Pairing a minibinder with a polar strand of a thioesterase

An exposed β-strand offers backbone hydrogen bonds to a partner, but water can make those bonds too. A binder must also suit the side chains along the strand, which at this site mix acids, an amide and a base with a few hydrophobic groups. The target is a thioesterase from Gammaproteobacteria. Every structure and outcome here is a computed prediction, and binding has not been measured.

Target sequence: MTIQPAFPYTAHMLKVTDVMCDQNGHMNVAFYSQLFGQSFEHFYTHDMGFSANYFASGFSSFTLEDNVRYVHECLLDEQLLVHYRLHRVNKKLIHLVAIMLNEKQQLCAIYETVLGHIDMKIRKTTDMGEEFLDNLLCIMAKHTETALEFPLRLDIKTLR

Starting binder sequence: MIEIEKYGKNEYSTYIYWESEKDGERRLYDHHRSRNEPADSPDDIRRIYEDAVKRAEELAEQYA

Predicted starting complex, target first:
């Protein structure tokens, strides 16, 4: 019944604050995406290699498609952990999946995104360099050692 | 309970709500966004709606 092992990257602990909530103490839907984004930044820049130097060399990523499933409400003062999985990657595309868990280990939300690797000169998807792709493939191999136990909403084709 | 927002030729969101009661309160269950899929023609909108219906059916099965 434990879902978290399929999502090996754990971000910093977050807390639901008053400004995030409506008058009933429930976190507003707008903050779910913000917290997923905050939780992703270090993984994206440090582990995946979308560093300042990589951007300076003319490459980036664009979100091509994403999805949030809202499963359980998040309440004022709750502590949340977001866990990420690099689920699939090919030469042009990256499929990431994340879960948001509360202190009781309840699944609050599921996030998916497909990123395109972008040549910023032409602002279109382009093949990743061999070294950049090899890093992502290594992460993917580690993250997918544990199978997902629920269906995903997004998909990318395997090139090869 | 499916709403579609169009932001441009290739950019849209869909929202899936579940109405809890006759008081009209809705809860958001699914928000899907695309920036790289056609969202302009009537055929595009039909495809977007049909895809959202499939996601809604999956949610209903999950809670059944």
């Amino acid at each position: 019944m434990t879902i978290q092992p399929a999502f090996p990257y754990t971000a910093h602990m977050l807390k639901v604050t008053d400004v995030m909530c409506d008058q009933n103490g429930h976190m507003n839907v707008a903050f779910y995406s913000q917290l997923f984004g905050q939780s992703f930044e270090h993984f994206y820049t440090h582990d995946m290699g979308f560093s300042a130097n990589y951007f300076a060399s003319g490459f980036s990523s664009f979100t091509l498609e994403d999805n949030v499933r809202y499963v359980h409400e998040c309440l004022l003062d709750e502590q949340l952990l977001v866990h990420y999985r690099l689920h699939r990657v090919n030469k042009k595309l990256i499929h990431l999946v994340a879960i948001m868990l509360n202190e009781k280990q309840q699944l609050c939300a599921i996030y998916e995104t497909v990123l395109g690797h972008i040549d910023m000169k032409i602002r279109k998807t382009t093949d990743m360099g061999e070294e950049f792709l090899d890093n992502l493939l290594c992460i993917m191999a580690k993250h997918t050692e544990t199978a997902l136990e629920f269906p995903l909403r997004l998909d990318i084709k395997t090139l090869r | 309970m499916i709403e579609i927002e169009k932001y441009g030729k290739n950019e849209y969101s869909t929202y899936i709500y579940w109405e809890s009661e006759k008081d009209g309160e809705r809860r958001l269950y699914d928000h899907h966004r695309s920036r790289n899929e056609p969202a302009d023609s009537p055929d595009d909108i039909r495809r977007i709606y049909e895809d959202a219906v499939k996601r809604a059916e999956e949610l209903a099965e999950q809670y059944a």

The binder's third strand and the following loop pair with the target, joining the backbones of binder Tyr29, His31, Arg33 and Arg35 to those of target Tyr70, Val68, Asp66 and Leu64. Binder Asp30 and His32 hydrogen-bond to target Asn67, while binder Asp30, Arg55 and Glu58, the last two on the helix, gather around target Arg153. Each variant is made from and compared with the reference, the best design so far, which is initially the starting binder.

1. What happens with D30Y/Y63L, in the binder's strand and helix? The variant ranks far lower and has no reliable placement on the target. Binder Asp30 hydrogen-bonds to target Asn67 and forms a salt bridge with target Arg153, whereas binder Tyr63 only grazes the target. Replacing the acid with a bulky neutral ring is the likelier cause, though the edits are not tested separately.

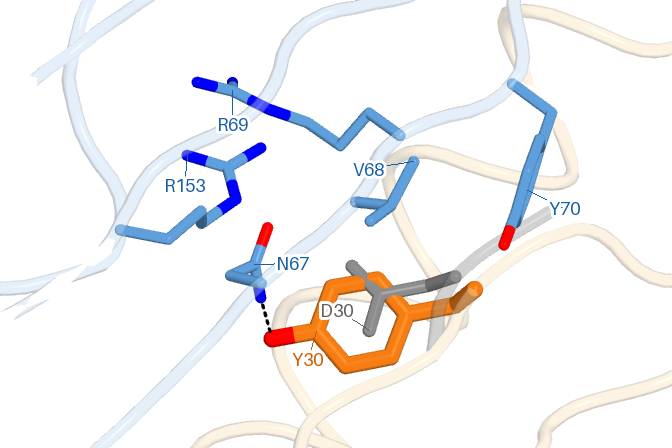
D30Y near target Asn67, Arg69 and Arg153, with the old side chain gray, the new one orange and target residues blue. Only one of the repeated predictions is pictured each time, with dashes for its possible hydrogen bonds; the text goes by what most predictions agree on, which may be fewer bonds.

2. How does H32R/R55D, again in strand and helix, compare? It ranks far lower, and its position is uncertain. Binder His32 hydrogen-bonds to target Glu65 and Asn67, a spacing that arginine may overshoot. Binder Arg55 lies against target Arg153 despite their like charges, and a short aspartate may lose that packing even though its charge is complementary.

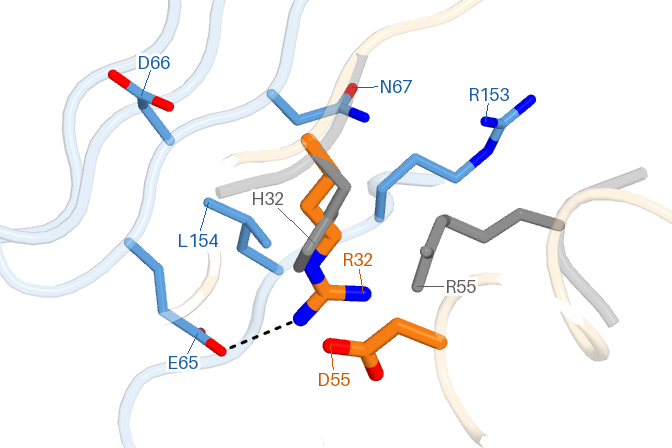
H32R and R55D with target Glu65, Asn67 and Arg153.

3. Where do the strand edits Y29R/H32N place the design? This variant ranks higher and becomes the reference, so both edits carry forward. Binder Arg29 keeps the backbone pairing with target Tyr70, and the compact amide of Asn32 keeps the hydrogen bonds to target Glu65 and Asn67, though it no longer packs against Glu65. Binder Ser34, Leu59 and Tyr63 now rest on target Glu65, Arg69 and Val71, respectively, while binder Arg33 loses its packing and salt bridge with target Asp66. A closer fit of the helix may explain the gain, but neither edit can be credited alone.

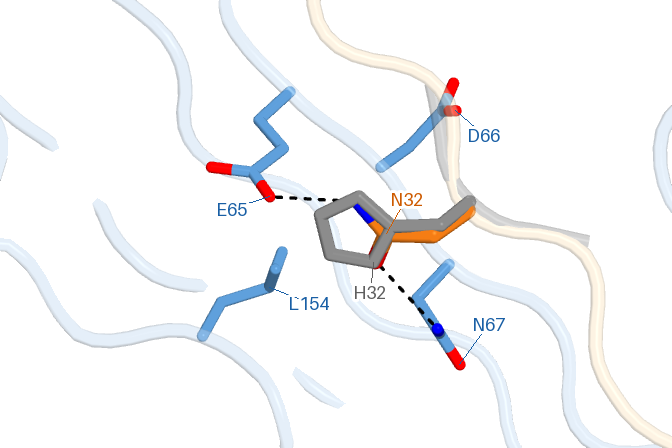
H32N beside target Glu65, Asp66 and Asn67.

4. What follows from R29Y/D30S, which restores the tyrosine and shortens its neighbor? The result ranks lower. Binder Tyr29 still pairs with target Tyr70, but Ser30 exchanges the links to target Asn67 and Arg153 for a hydrogen bond to the backbone of target Val68. Binder Arg55 also loses its backbone hydrogen bond to target Arg153. New packing of binder Gln62 on target Pro151 apparently cannot repay the looser hold on that arginine.

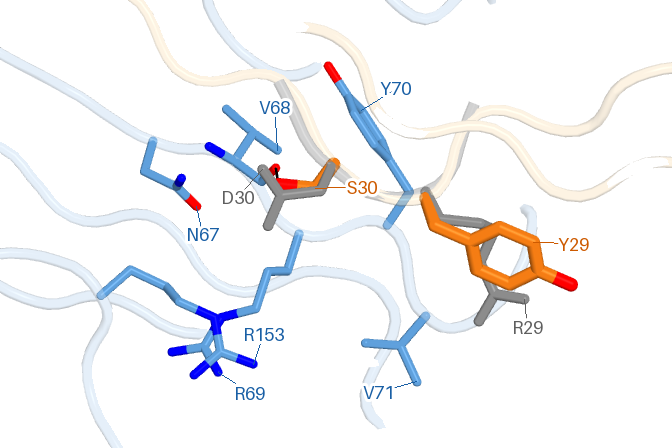
R29Y and D30S among target Asn67, Val68, Tyr70 and Arg153.

5. How does the binder fare with R29L/N36H, in the strand and loop? It ranks far lower. Binder Leu29 preserves the backbone pairing, but His36 loses the contact that Asn36 makes with target Leu64. Binder Leu59 and Tyr63 also stop packing against the target, although Arg33 regains its salt bridge with target Asp66. The losses in both loop and helix probably outweigh that recovery.

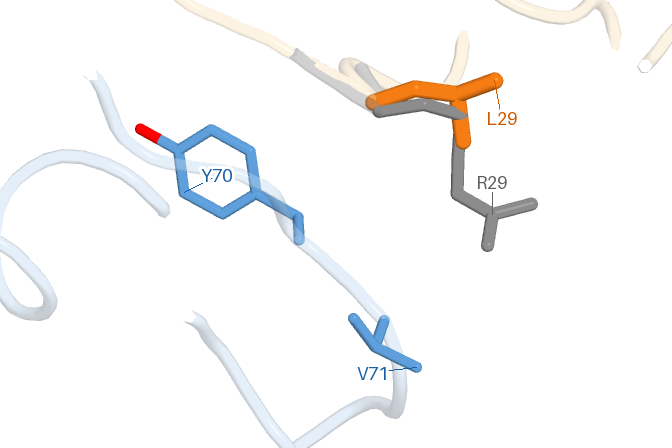
R29L next to target Tyr70 and Val71.

6. What if two binder arginines become acids, in R35D/R55E? The design ranks far lower, with no dependable bound arrangement. In the reference, binder Arg35 rests on target Thr63 and forms a salt bridge with target Asp66, which an aspartate could repel. Binder Glu55 might also crowd negative charge near Asp30 and Glu58. Either effect could contribute.

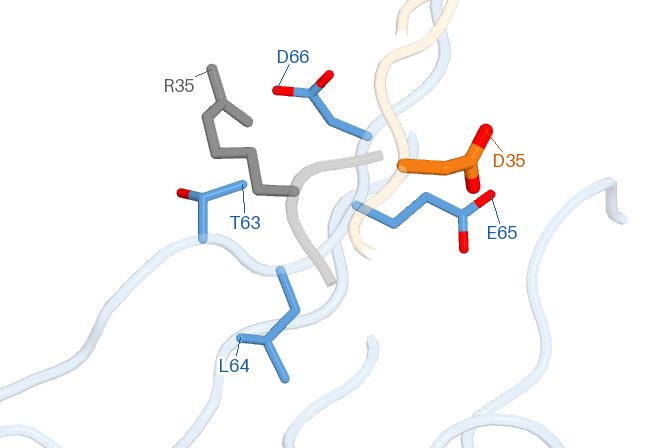
R35D, overlaid on the reference pose, near target Thr63, Leu64 and Asp66.

7. Does N32H/R55E move the ranking? It ranks far lower, and the prediction does not settle on a complex. Histidine at binder position 32 hydrogen-bonds to target Glu65 and Asn67 in the starting design, so suspicion falls on losing the packing of binder Arg55 against target Arg153. Histidine could still be a poorer fit in the present sequence.

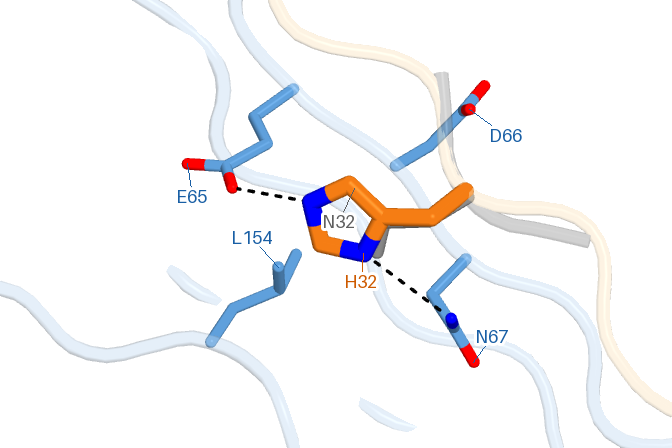
N32H with target Glu65, Asn67 and Leu154.

8. What is the effect of D30W/R35S, which enlarges a strand residue and shrinks a loop residue? This pair ranks far lower and leaves the docking unresolved. Binder Trp30 cannot form a salt bridge with target Arg153, nor Ser35 with target Asp66. The indole may also be too large for the space beside target Asn67, but this variant cannot apportion the loss.

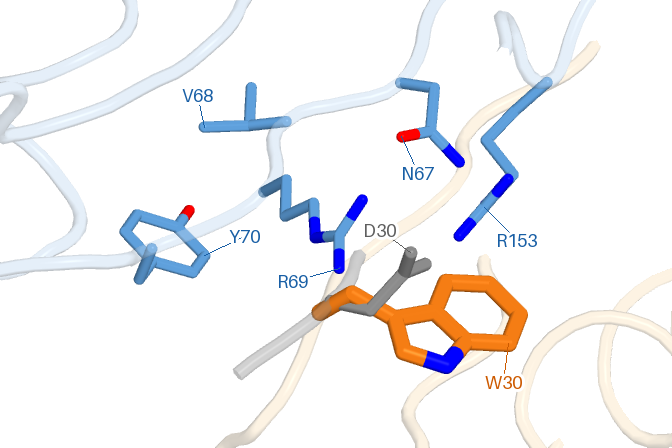
D30W amid target Asn67, Arg69 and Arg153.

9. Where does R27H/N32R, with both edits on the pairing strand, land? It ranks far lower, without a trustworthy pose. Binder Arg27 forms a salt bridge with target Glu73 that a mostly neutral histidine is unlikely to keep. As in variant 2, arginine at binder position 32 may be too long for target Glu65 and Asn67, and it could bring positive charge near target Arg153.

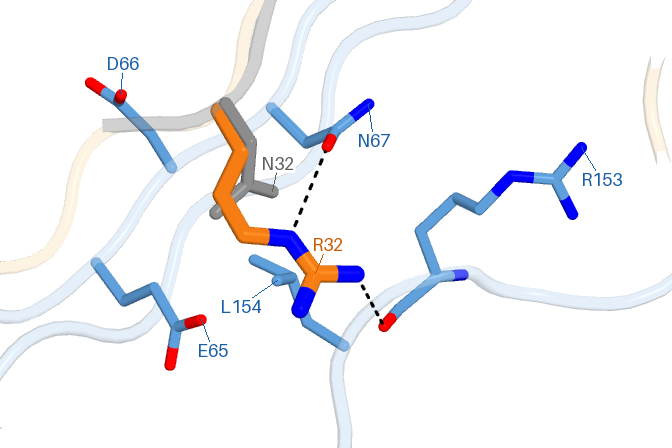
N32R near target Glu65, Asn67 and Arg153.

10. How about two nonpolar replacements for charged residues, R29A/E37L? The variant ranks lower. Binder Ala29 retains the pairing with target Tyr70, and Leu37 in the loop gives up only a glancing touch on target Thr158 and Leu159. The cost may be indirect: binder Asn36 and Leu59 lose their packing and Arg55 its backbone hydrogen bond, even as Arg33 recovers its salt bridge with target Asp66.

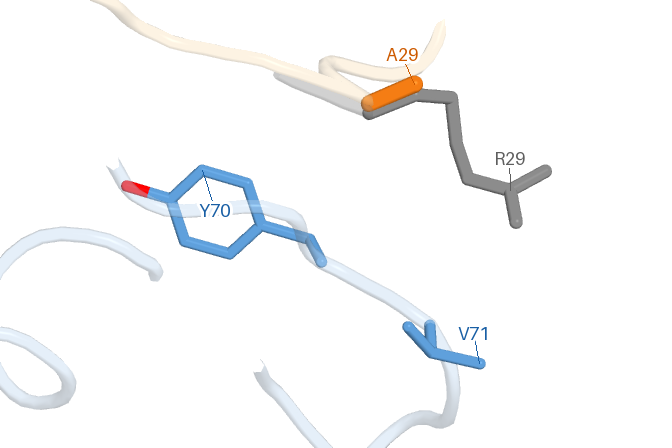
R29A beside target Tyr70 and Val71.

11. What comes of shortening a strand arginine and a helix arginine with R33A/R55V? The binder ranks far lower and cannot be placed with confidence. Binder Arg33 holds target Asp66 through its backbone, which alanine could in principle also do. Valine at binder position 55 is the stronger suspect, since it has little reach toward target Arg153 and its β-branch is generally unfavorable in helices.

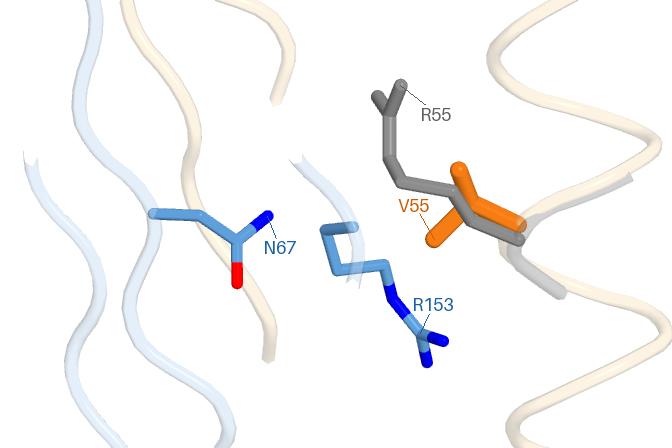
R55V, superimposed on the reference pose, with target Asn67 and Arg153.

12. How does H31V/E37N, in strand and loop, perform? It ranks far lower. Binder Val31 still pairs with target Val68 and Asn37 brushes target Leu64, but the binder shifts. Its helix makes new contacts with target Arg153 while Arg55 loses its own backbone bond to that residue, and binder Ser34 and Asn36 come away from target Glu65 and Leu64. The helix contacts seem a poor exchange for a seated strand and loop.

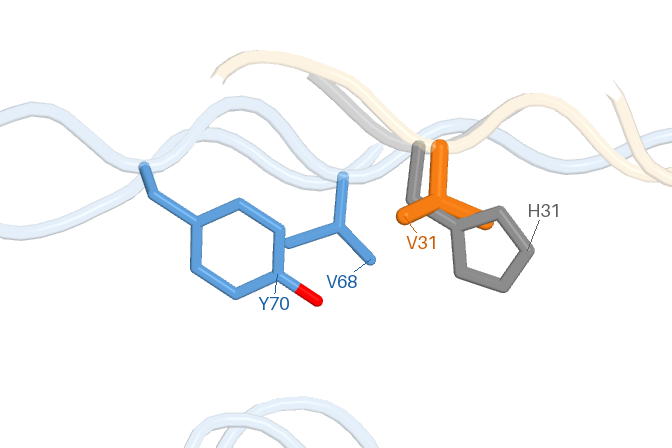
H31V alongside target Val68 and Tyr70.

13. What does trimming both ends of the strand with R27G/S34A do? The trimmed design ranks lower. Binder Ala34 lies against target Glu65 as serine does, but Gly27 forfeits the salt bridge with target Glu73. Packing by binder Asn36 and Tyr63 and the backbone bond from Arg55 also disappear, perhaps because a flexible glycine loosens the strand.

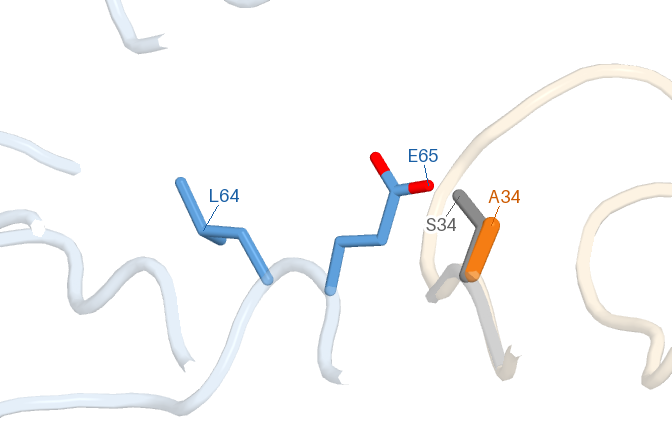
S34A next to target Leu64 and Glu65.

14. How do the adjacent loop edits R35N/N36L turn out? Together they rank far lower. Binder Asn35 keeps the pairing with target Leu64 and hydrogen-bonds to the backbone of target Thr63, while Leu36 still packs against Leu64. The salt bridge with target Asp66 passes from binder position 35 to Arg33, and the helix loses the Arg55 backbone bond and Leu59 packing. These changes do not readily explain so large a drop.

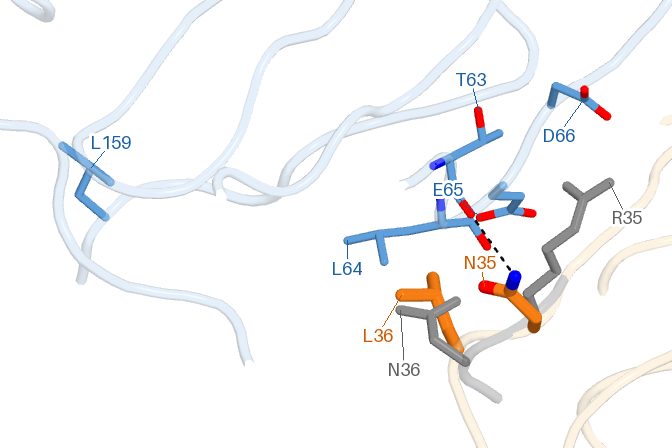
R35N and N36L with target Thr63, Leu64 and Asp66.

15. What results from N32H/S34V, at two strand positions facing target Glu65? The variant ranks far lower, and no reliable interface emerges. Both replacements are bulkier than binder Asn32 and Ser34 and sit on the same face of the strand. Crowding around that target glutamate is plausible, although there are no new contacts to confirm it.

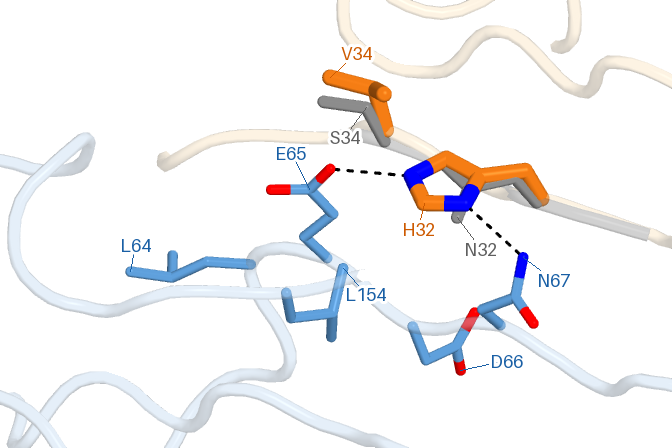
N32H and S34V near target Leu64, Glu65 and Asn67.

16. Where does D30E/R35S, a longer acid with a smaller loop residue, stand? It ranks higher, and both edits pass into the new reference. Binder Glu30 keeps the hydrogen bond to target Asn67 and the salt bridge with target Arg153, and now packs against both and against target Arg69. Binder Ser35 gives up the salt bridge with target Asp66 and the packing on Thr63, but retains the strand pairing and adds hydrogen bonds to the backbones of target Thr63 and Leu64. Binder Arg55 gains a bond to the backbone of target Arg153. Variant 8 differs only in having Trp30, so glutamate is clearly preferred to tryptophan, though the gain over the reference may come from either edit.

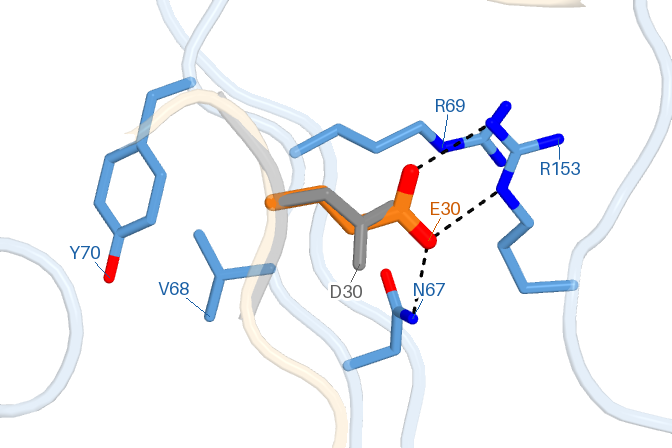
D30E among target Asn67, Arg69 and Arg153.

17. What does R33Y/S35V, near the junction of strand and loop, bring? This design ranks far lower, with its placement in doubt. Valine lacks the hydroxyl through which binder Ser35 engages the backbones of target Thr63 and Leu64. Binder Tyr33 also removes a positive charge near target Asp66, so either edit may be responsible.

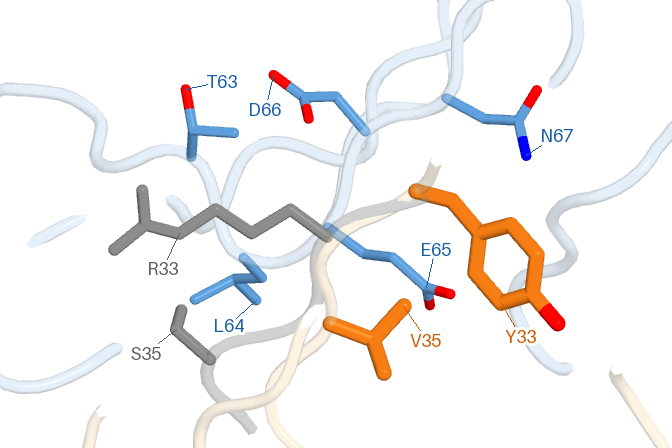
R33Y and S35V, laid onto the reference pose, with target Thr63, Leu64 and Asp66.

18. How does the same loop edit fare alongside a helix edit, in S35V/E61A? It too ranks far lower and yields no convincing complex. Binder Glu61 has no stable contact with the target, which strengthens the inference that Val35 suits this polar stretch of target backbone poorly. An effect of Ala61 on the binder itself remains possible.

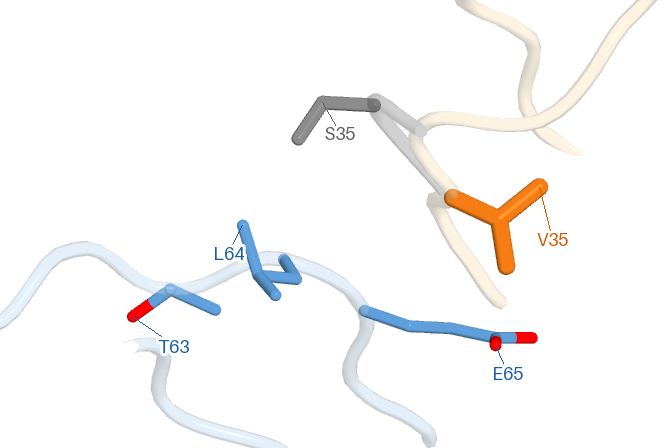
S35V, overlaid on the reference pose, beside target Thr63, Leu64 and Glu65.

19. What is the outcome of S34V/Y49R, in strand and helix? The variant ranks lower. Binder Val34 still rests on target Glu65, and neither residue at binder position 49 steadily touches the target. The binder shifts, bringing its Pro38 against target Phe62 and Arg123 and its Arg33 into a salt bridge with target Asp66. Meanwhile the side chains of binder Arg29 and Ser35 lose their hydrogen bonds to the target backbone, which probably costs more than the new contacts return.

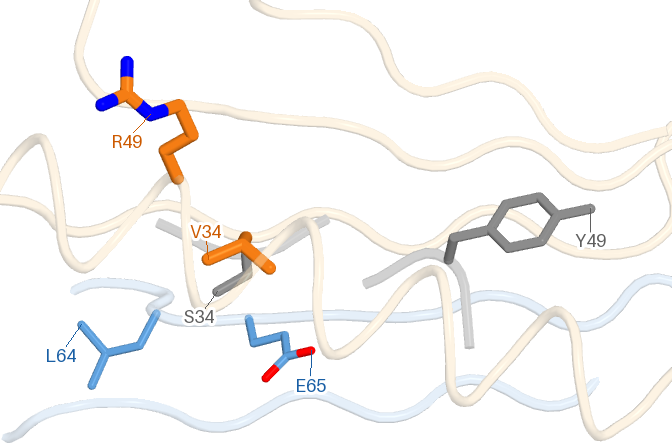
S34V and Y49R with target Leu64 and Glu65.

The best design overall is variant 16, which carries Y29R/D30E/H32N/R35S. It ranks far higher than the starting binder, and its interface is predicted with confidence.

Final binder sequence: MIEIEKYGKNEYSTYIYWESEKDGERRLREHNRSSNEPADSPDDIRRIYEDAVKRAEELAEQYA

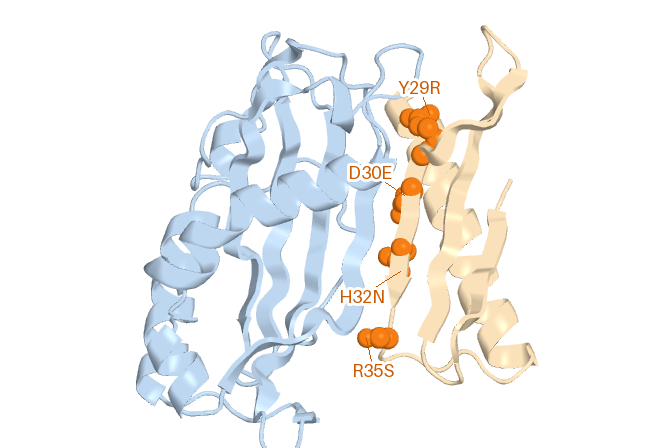
The whole final complex, with the target pale blue, the binder pale orange and the side chains that differ from the start as orange spheres.

The predictions favor a binder whose positions 29, 31, 33 and 35 pair with the target backbone from Tyr70 to Leu64, supported by polar side chains of suitable length. On the binder, that means glutamate at 30 to reach target Asn67, Arg69 and Arg153, a compact amide at 32 for target Glu65 and Asn67, and serines at 34 and 35, the latter bonding to the target backbone as Arg29 also does. Binder Arg55 and Glu58 hold target Arg153, while binder Leu28, Asn36, Leu59 and Tyr63 supply the surrounding packing.

Because the edits come in pairs, most single-position preferences are inferences. With that caution, the predictions disfavor aromatic rings or serine at binder position 30, arginine at 32, valine at 34 or 35, and an acid or valine in place of Arg55, however tempting it is to remove its like charge. They also give little reason to pursue a salt bridge from binder Arg33 to target Asp66, which recurs in lower-ranked variants. The favored designs keep strand, loop and helix seated on the target together.